Designing a minibinder against a DUF985 domain

The target is a DUF985 domain-containing protein from Dimorphilus gyrociliatus, possibly just one domain of the full protein.

Target sequence: MKAYNFNIDNELNFLEKAEVNMAGKGMDYWISHLNLKPHPEGGYYTESFRSKDFIPSKCTEGKFDGKRSYLTSIYFLLSDGNFSAFHRLKQDEIWSYHTGSTIFVHIINDDGSYEKHKVGLNIEDGETPQFVIKAGQWFSYHVEEENGFTLVGCVVVPGFEFADFELGKRQDLIAKYPQHKDIITKYTRN

The starting binder is a helical, 64-residue miniprotein: DVEKFFKDAKKYMETMMQAMEQNGLDDPEFMQQYMENFKEEMEKQAEGYGDDEEVQKLIEEFFQ

Predicted complex (target, then binder):
Amino acid sequence: MKAYNFNIDNELNFLEKAEVNMAGKGMDYWISHLNLKPHPEGGYYTESFRSKDFIPSKCTEGKFDGKRSYLTSIYFLLSDGNFSAFHRLKQDEIWSYHTGSTIFVHIINDDGSYEKHKVGLNIEDGETPQFVIKAGQWFSYHVEEENGFTLVGCVVVPGFEFADFELGKRQDLIAKYPQHKDIITKYTRN
Amino acid sequence: DVEKFFKDAKKYMETMMQAMEQNGLDDPEFMQQYMENFKEEMEKQAEGYGDDEEVQKLIEEFFQ
């Protein structure tokens, strides 16, 4: 009787190929394929879109000194062993997870309250695939998984300009939010 | 306001160069790549502020 001969080597080989196909693409694949540029604070980014239409300055209730494009969009990639120091923007920033490890976001609000958020696909672990950082919030982020990385899309509304960015200074932030001294010290560069 | 745009761009660049030094990313090859990328960002942001020839001239002066 010869009806049930299974070739276990062929099944193992198929499973190994399936695992490789499901492992996803590494950090270097995304950096090369999306033409990401190194960021001075670590990580990689590129602007994928900038609206050619503008909001006049007088239509922004004084929030912006000058006109702004309707929106800008970037790809941003961060690996483990690095962090984005506390900073704030004048715009709302919408994050959309694309791939990789969980990325952790720390927020200090104007009233001194603190939020910690996880961006990723593991909904049952309290992760969210989309997250909004509101205008004026101080925020920092990092990836904890060893040899991990995260790729996100970030949309800023209205569009980003250099004037809209403020890097947090450690001493100033600690003076204003002394209850958060430890997290501020950890996620500022001075 | 073109003059203010370039003032704010200079402040941002100085902040980022300080971040590079604090991260140990200040080798000449990285600095050159950063400056090339920053120039491209300036060009994209500046498109709405004036004549392409005037803006490009000001950008070239910025990097002298």

The target's site spans strands, loops and a short helical stretch, including K37 to G42, F160 to L167, and R189. Structures here are computed rather than measured, and every verdict on binding comes from a predicted interface score. Each step makes substitutions in the incumbent, the best design so far.

Problem 1. In the binder, Q22 rests on target R189, Q45 packs against target E161 and F162 and hydrogen-bonds to the F162 backbone, and Y49 hydrogen-bonds to E161. What do Q22L, Q45R and Y49V do?

Solution. The variant is predicted to bind much more weakly and is dropped. L22 still touches R189, but V49 leaves the interface, and R45 gives up the backbone bond and sits near target R50. Lost hydrogen bonds and repulsion between the arginines probably contribute.

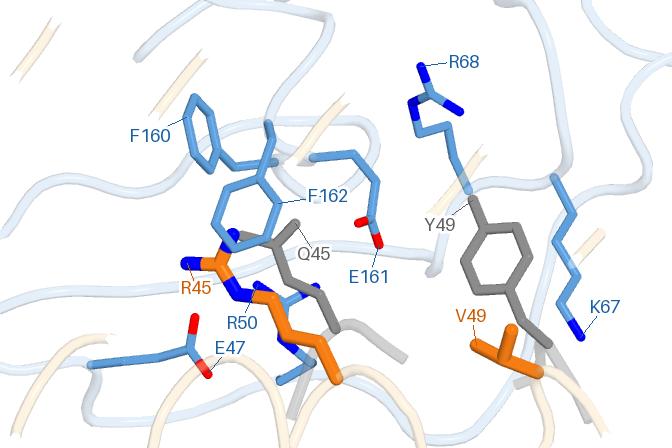
Q45R and Y49V near target R50, E161 and F162, with old side chains gray, new ones orange and target residues blue. These views use one predicted model apiece and draw its polar contacts as dashes; the text follows the consensus of the predictions, so the two can differ.

Problem 2. Binder Q33, in helix 2, lies against target P38. How does Q33V fare?

Solution. It ranks better and becomes the incumbent. Valine keeps the same contact, and its nonpolar side chain may suit the proline ring.

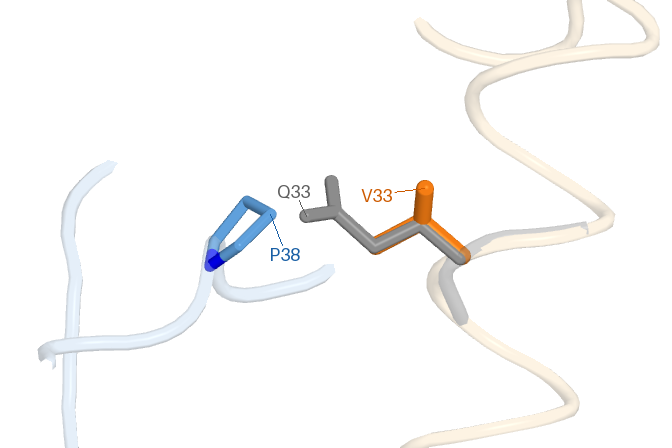
Q33V beside target P38.

Problem 3. Binder F5 touches target F162, Y12 touches F162 and F165, and F30 touches P38. What follows from F5Y, Y12R and F30N?

Solution. The design ranks far worse, with no reliable placement on the target, and is discarded. Each substitution adds polarity against a nonpolar surface, a plausible cause, though their effects cannot be separated.

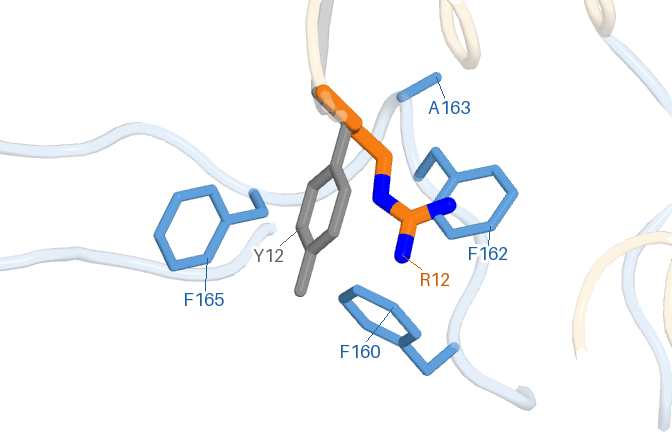
Y12R, overlaid on the incumbent's pose, near target F160, F162 and F165.

Problem 4. Binder A19 only grazes target P40 and E41, V33 meets P38, and the G48 backbone hydrogen-bonds to target K67. What happens with A19V, G48A and the reversion V33Q?

Solution. This variant is predicted to bind more tightly and takes over as incumbent. V19 packs against target P40, E41 and R189, A48 reaches F54 while keeping its backbone bond, and Q33 stays on P38. Filling small gaps probably outweighs undoing step 2, though no single substitution can be credited.

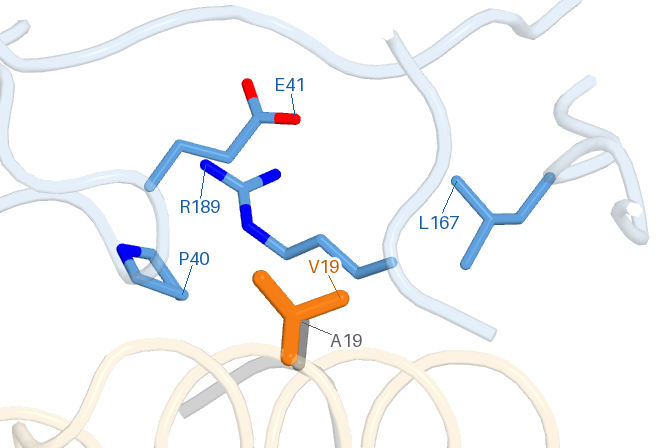
A19V among target P40, E41, L167 and R189.

Problem 5. Binder K4, at the start of helix 1, leans on target D65. Does K4F matter?

Solution. The ranking is essentially unchanged, so the incumbent keeps K4. The phenylalanine finds no lasting partner, suggesting that this contact adds little.

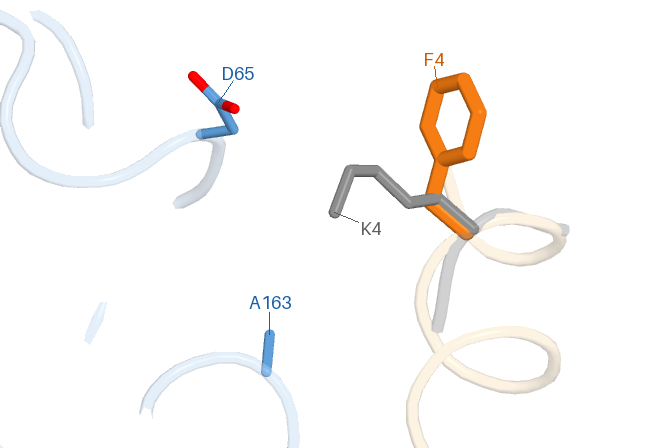
K4F near target D65 and A163.

Problem 6. Binder T15 touches target L167, and binder E40 forms a salt bridge with target K37. Binder E41 hydrogen-bonds to target Y45 and packs against it and F162. What about T15V, E40S and E41G?

Solution. The combination is expected to hurt and is set aside. V15 holds on to L167, but S40 loses the salt bridge and G41 scarcely reaches F162. Those losses are likely causes, and glycine may also loosen the helix.

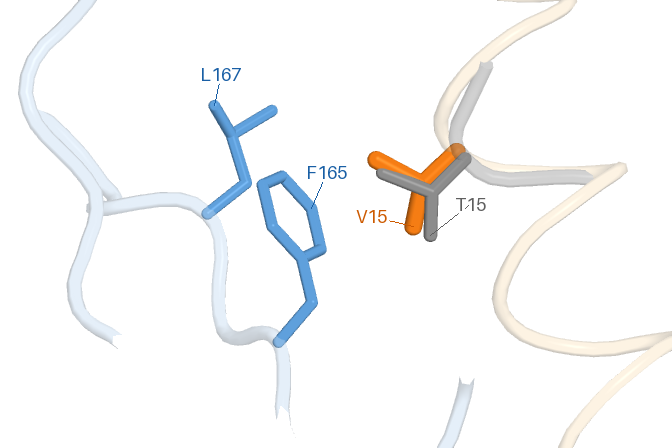
T15V next to target F165 and L167.

Problem 7. Binder E47, late in helix 2, forms a salt bridge with target K52. What does E47P do?

Solution. Binding is predicted to be worse, and E47 stays. Proline makes no stable contact. The lost charge pair may explain this, although proline can also distort a helix.

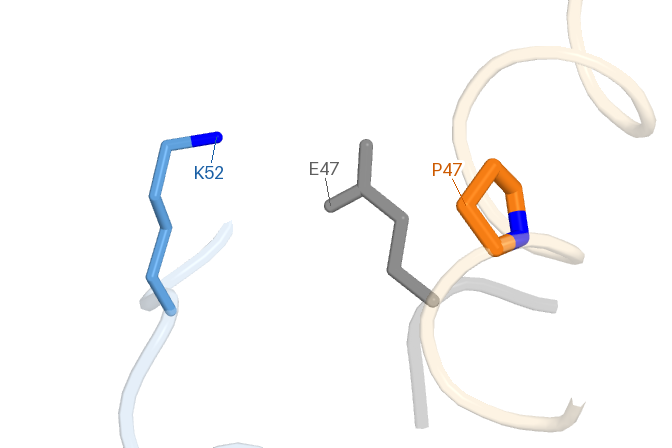
E47P beside target K52.

Problem 8. Binder D8 touches target A163, N37 touches target K37, and Q45 bonds to the target F162 backbone. How do D8L, N37M and Q45R rank together?

Solution. They rank far worse, yield no dependable pose and are rejected. Q45R also appeared in step 1, which makes it a suspect, but it is never tested alone.

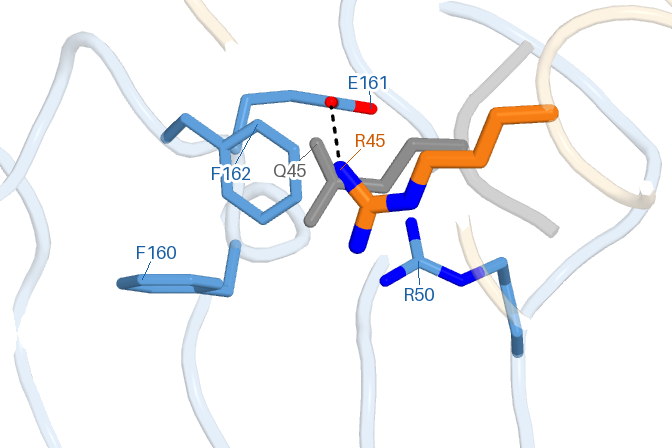
Q45R near target R50, F160, E161 and F162.

Problem 9. Binder K4 meets target D65, Y12 spans F160, F162 and F165, and F38 rests on F162. What is the effect of K4R, Y12T and F38S?

Solution. Predicted binding is much weaker, the pose becomes uncertain, and the incumbent stands. Small polar side chains probably cannot cover the target's phenylalanines as the aromatic rings do.

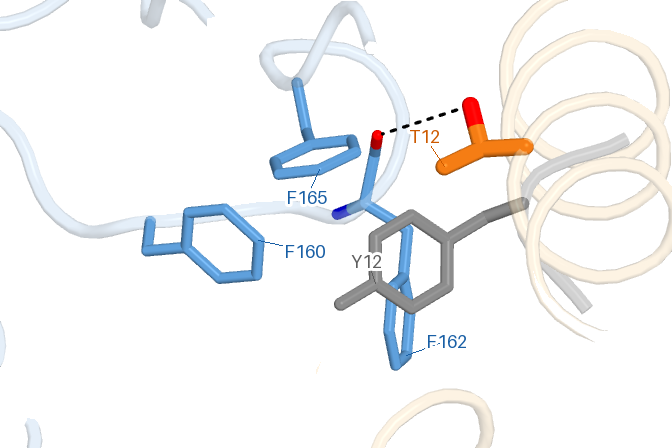
Y12T facing target F160, F162 and F165.

Problem 10. Binder D8 touches target A163, M16 packs against P40 and F165, and binder E41 bonds to target Y45. What comes of D8I, M16I and E41D?

Solution. The variant is far inferior by the score and is not kept. With no trustworthy pose, the cause is open: aspartate may fall short of Y45, and branched isoleucine may fit poorly where flexible methionine lay.

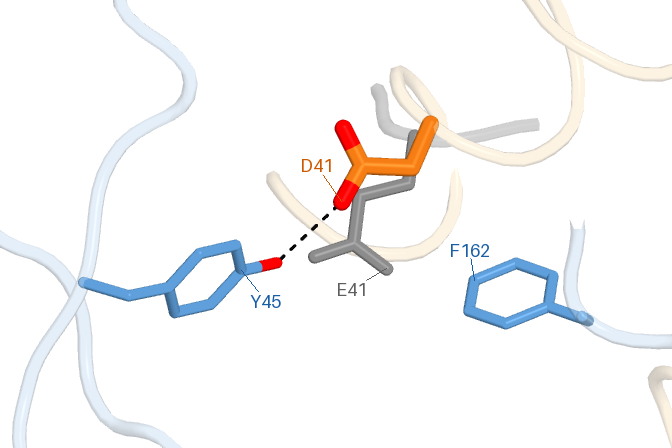
E41D near target Y45 and F162.

Problem 11. Binder L25, in a loop, brushes target H39, P40 and G42. Binder Y34 sits on P40, and A48 touches F54 and K67. How do L25W, Y34M and A48E fare?

Solution. They are predicted to bind much worse and go no further. W25 and M34 both pack around P40, but binder N23 loses its bond to the P40 backbone, and E48 lies near negatively charged target E161. Crowding and repulsion may outweigh the added packing.

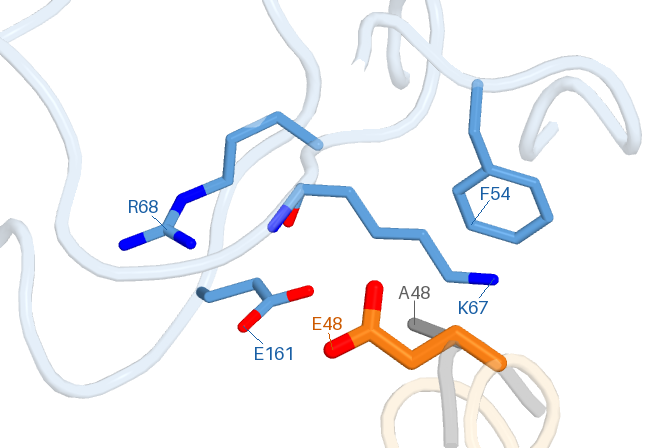
A48E among target F54, K67, R68 and E161.

Problem 12. Binder D8 touches target A163, N23 hydrogen-bonds to the backbone of target P40 and E41, and A48 meets F54 and K67. What do D8A, N23D and A48N do?

Solution. The result ranks far worse and is discarded despite new contacts: A8 reaches target F162, D23 forms a salt bridge with R189, and N48 bonds to E161. Position 23 loses its backbone bonds, however, and binder Y12 leaves F160. Aspartate lacks asparagine's hydrogen-bond donor, which may matter more than the new charge pair.

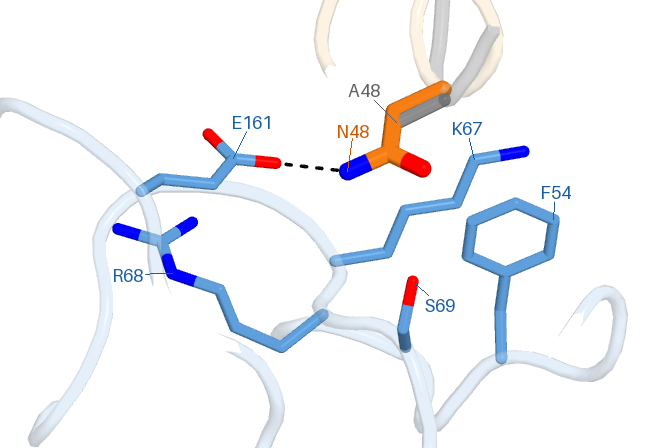
A48N near target F54, K67, S69 and E161.

Problem 13. Binder D27, in a loop, and V55 and L58, in helix 3, make no lasting contact with the target. What happens with D27N, V55M and L58M?

Solution. The substitutions are expected to help, and this is the new incumbent. None of the new side chains engages the target, though binder F30 now also reaches P40. The contacts do not clearly explain the gain, which may come from the binder's own packing.

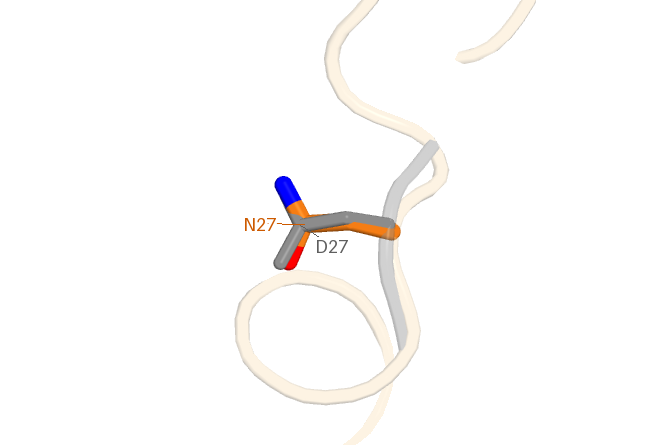
D27N, with no target residue close enough to draw.

Problem 14. Binder F5 lies on target F162, D8 on A163, and V19 on target P40 and E41. What is predicted for F5H, D8E and V19Q?

Solution. Much weaker binding is predicted, without a credible pose, so the incumbent remains. Polar groups at positions 5 and 19 probably disrupt nonpolar packing, though D8E may share the blame.

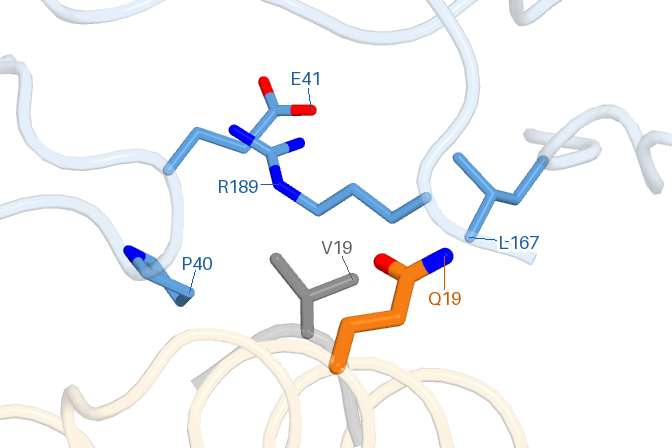
V19Q, overlaid on the incumbent's pose, near target P40, E41 and R189.

Problem 15. Binder K4 forms a salt bridge with target D65, binder E41 bonds to target Y45, and K44 skims target E47 and R50. How do K4I, E41F and K44S compare?

Solution. They rank far worse and are dropped. The binder adopts another pose, with F41 against target I31, P38 and Y44, S44 just reaching D28, and I4 off the interface. Since step 5 tolerates losing K4, the missing bond to Y45 is a likelier cause.

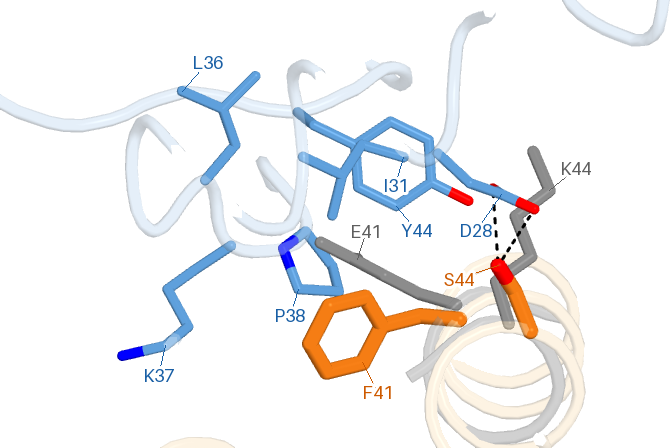
E41F and K44S, with the binders superimposed, near target D28, I31, P38 and Y44.

Problem 16. Binder N23 bonds to the backbone of target P40 and E41, L25 lightly touches that loop, and binder E47 pairs with target K52. What do N23H, L25I and E47D do?

Solution. The variant is inferior by the score and is not adopted. H23 trades the backbone bonds for a bond to target N82 and contact with R189, while I25 remains marginal. D47 loses the salt bridge, perhaps because it is too short. Either loss could account for the result.

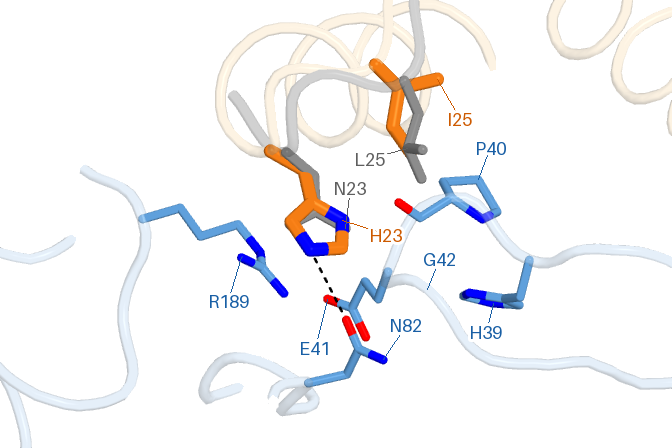
N23H and L25I near target P40, E41, N82 and R189.

The best design comes from step 13 and carries A19V, D27N, G48A, V55M and L58M. It ranks far better than the start, and its interface is predicted with confidence.

Final sequence: DVEKFFKDAKKYMETMMQVMEQNGLDNPEFMQQYMENFKEEMEKQAEAYGDDEEMQKMIEEFFQ

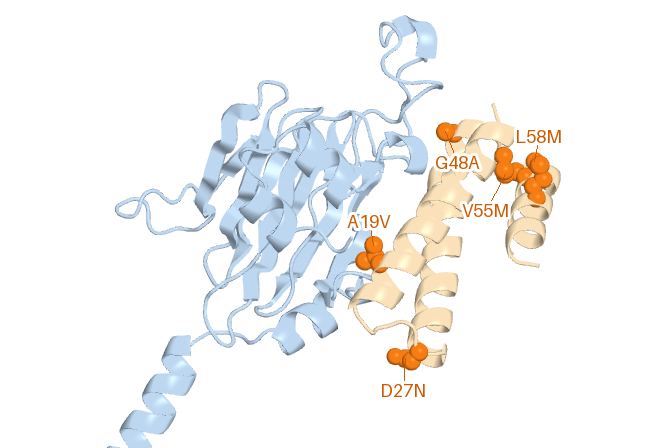
The final complex, with the target pale blue, the binder pale orange and side chains that differ from the start as orange spheres.

The predictions favor nonpolar cover for two target patches. Binder F5, A9, Y12, F38 and M42 surround target F162, with Y12 also reaching F160 and F165. Binder M16, V19, M20, F30 and Y34 gather around target P40. Aromatic rings appear to suit positions 5, 12, 30 and 38, and small nonpolar side chains suit 19 and 48.

They also favor polar groups with the reach and chemistry for specific partners: binder N23 for the backbone of target P40 and E41, binder E41 for target Y45, Q45 for the F162 backbone, Y49 for E161, and binder E47 for K52. Position 4 seems more tolerant.

The predictions argue against polar replacements in the nonpolar patches, shortened glutamates, proline at 47, and charges beside like charges, such as arginine at 45 or glutamate at 48. Most of these lessons come from grouped substitutions, so they are firmer as a pattern than for any single position.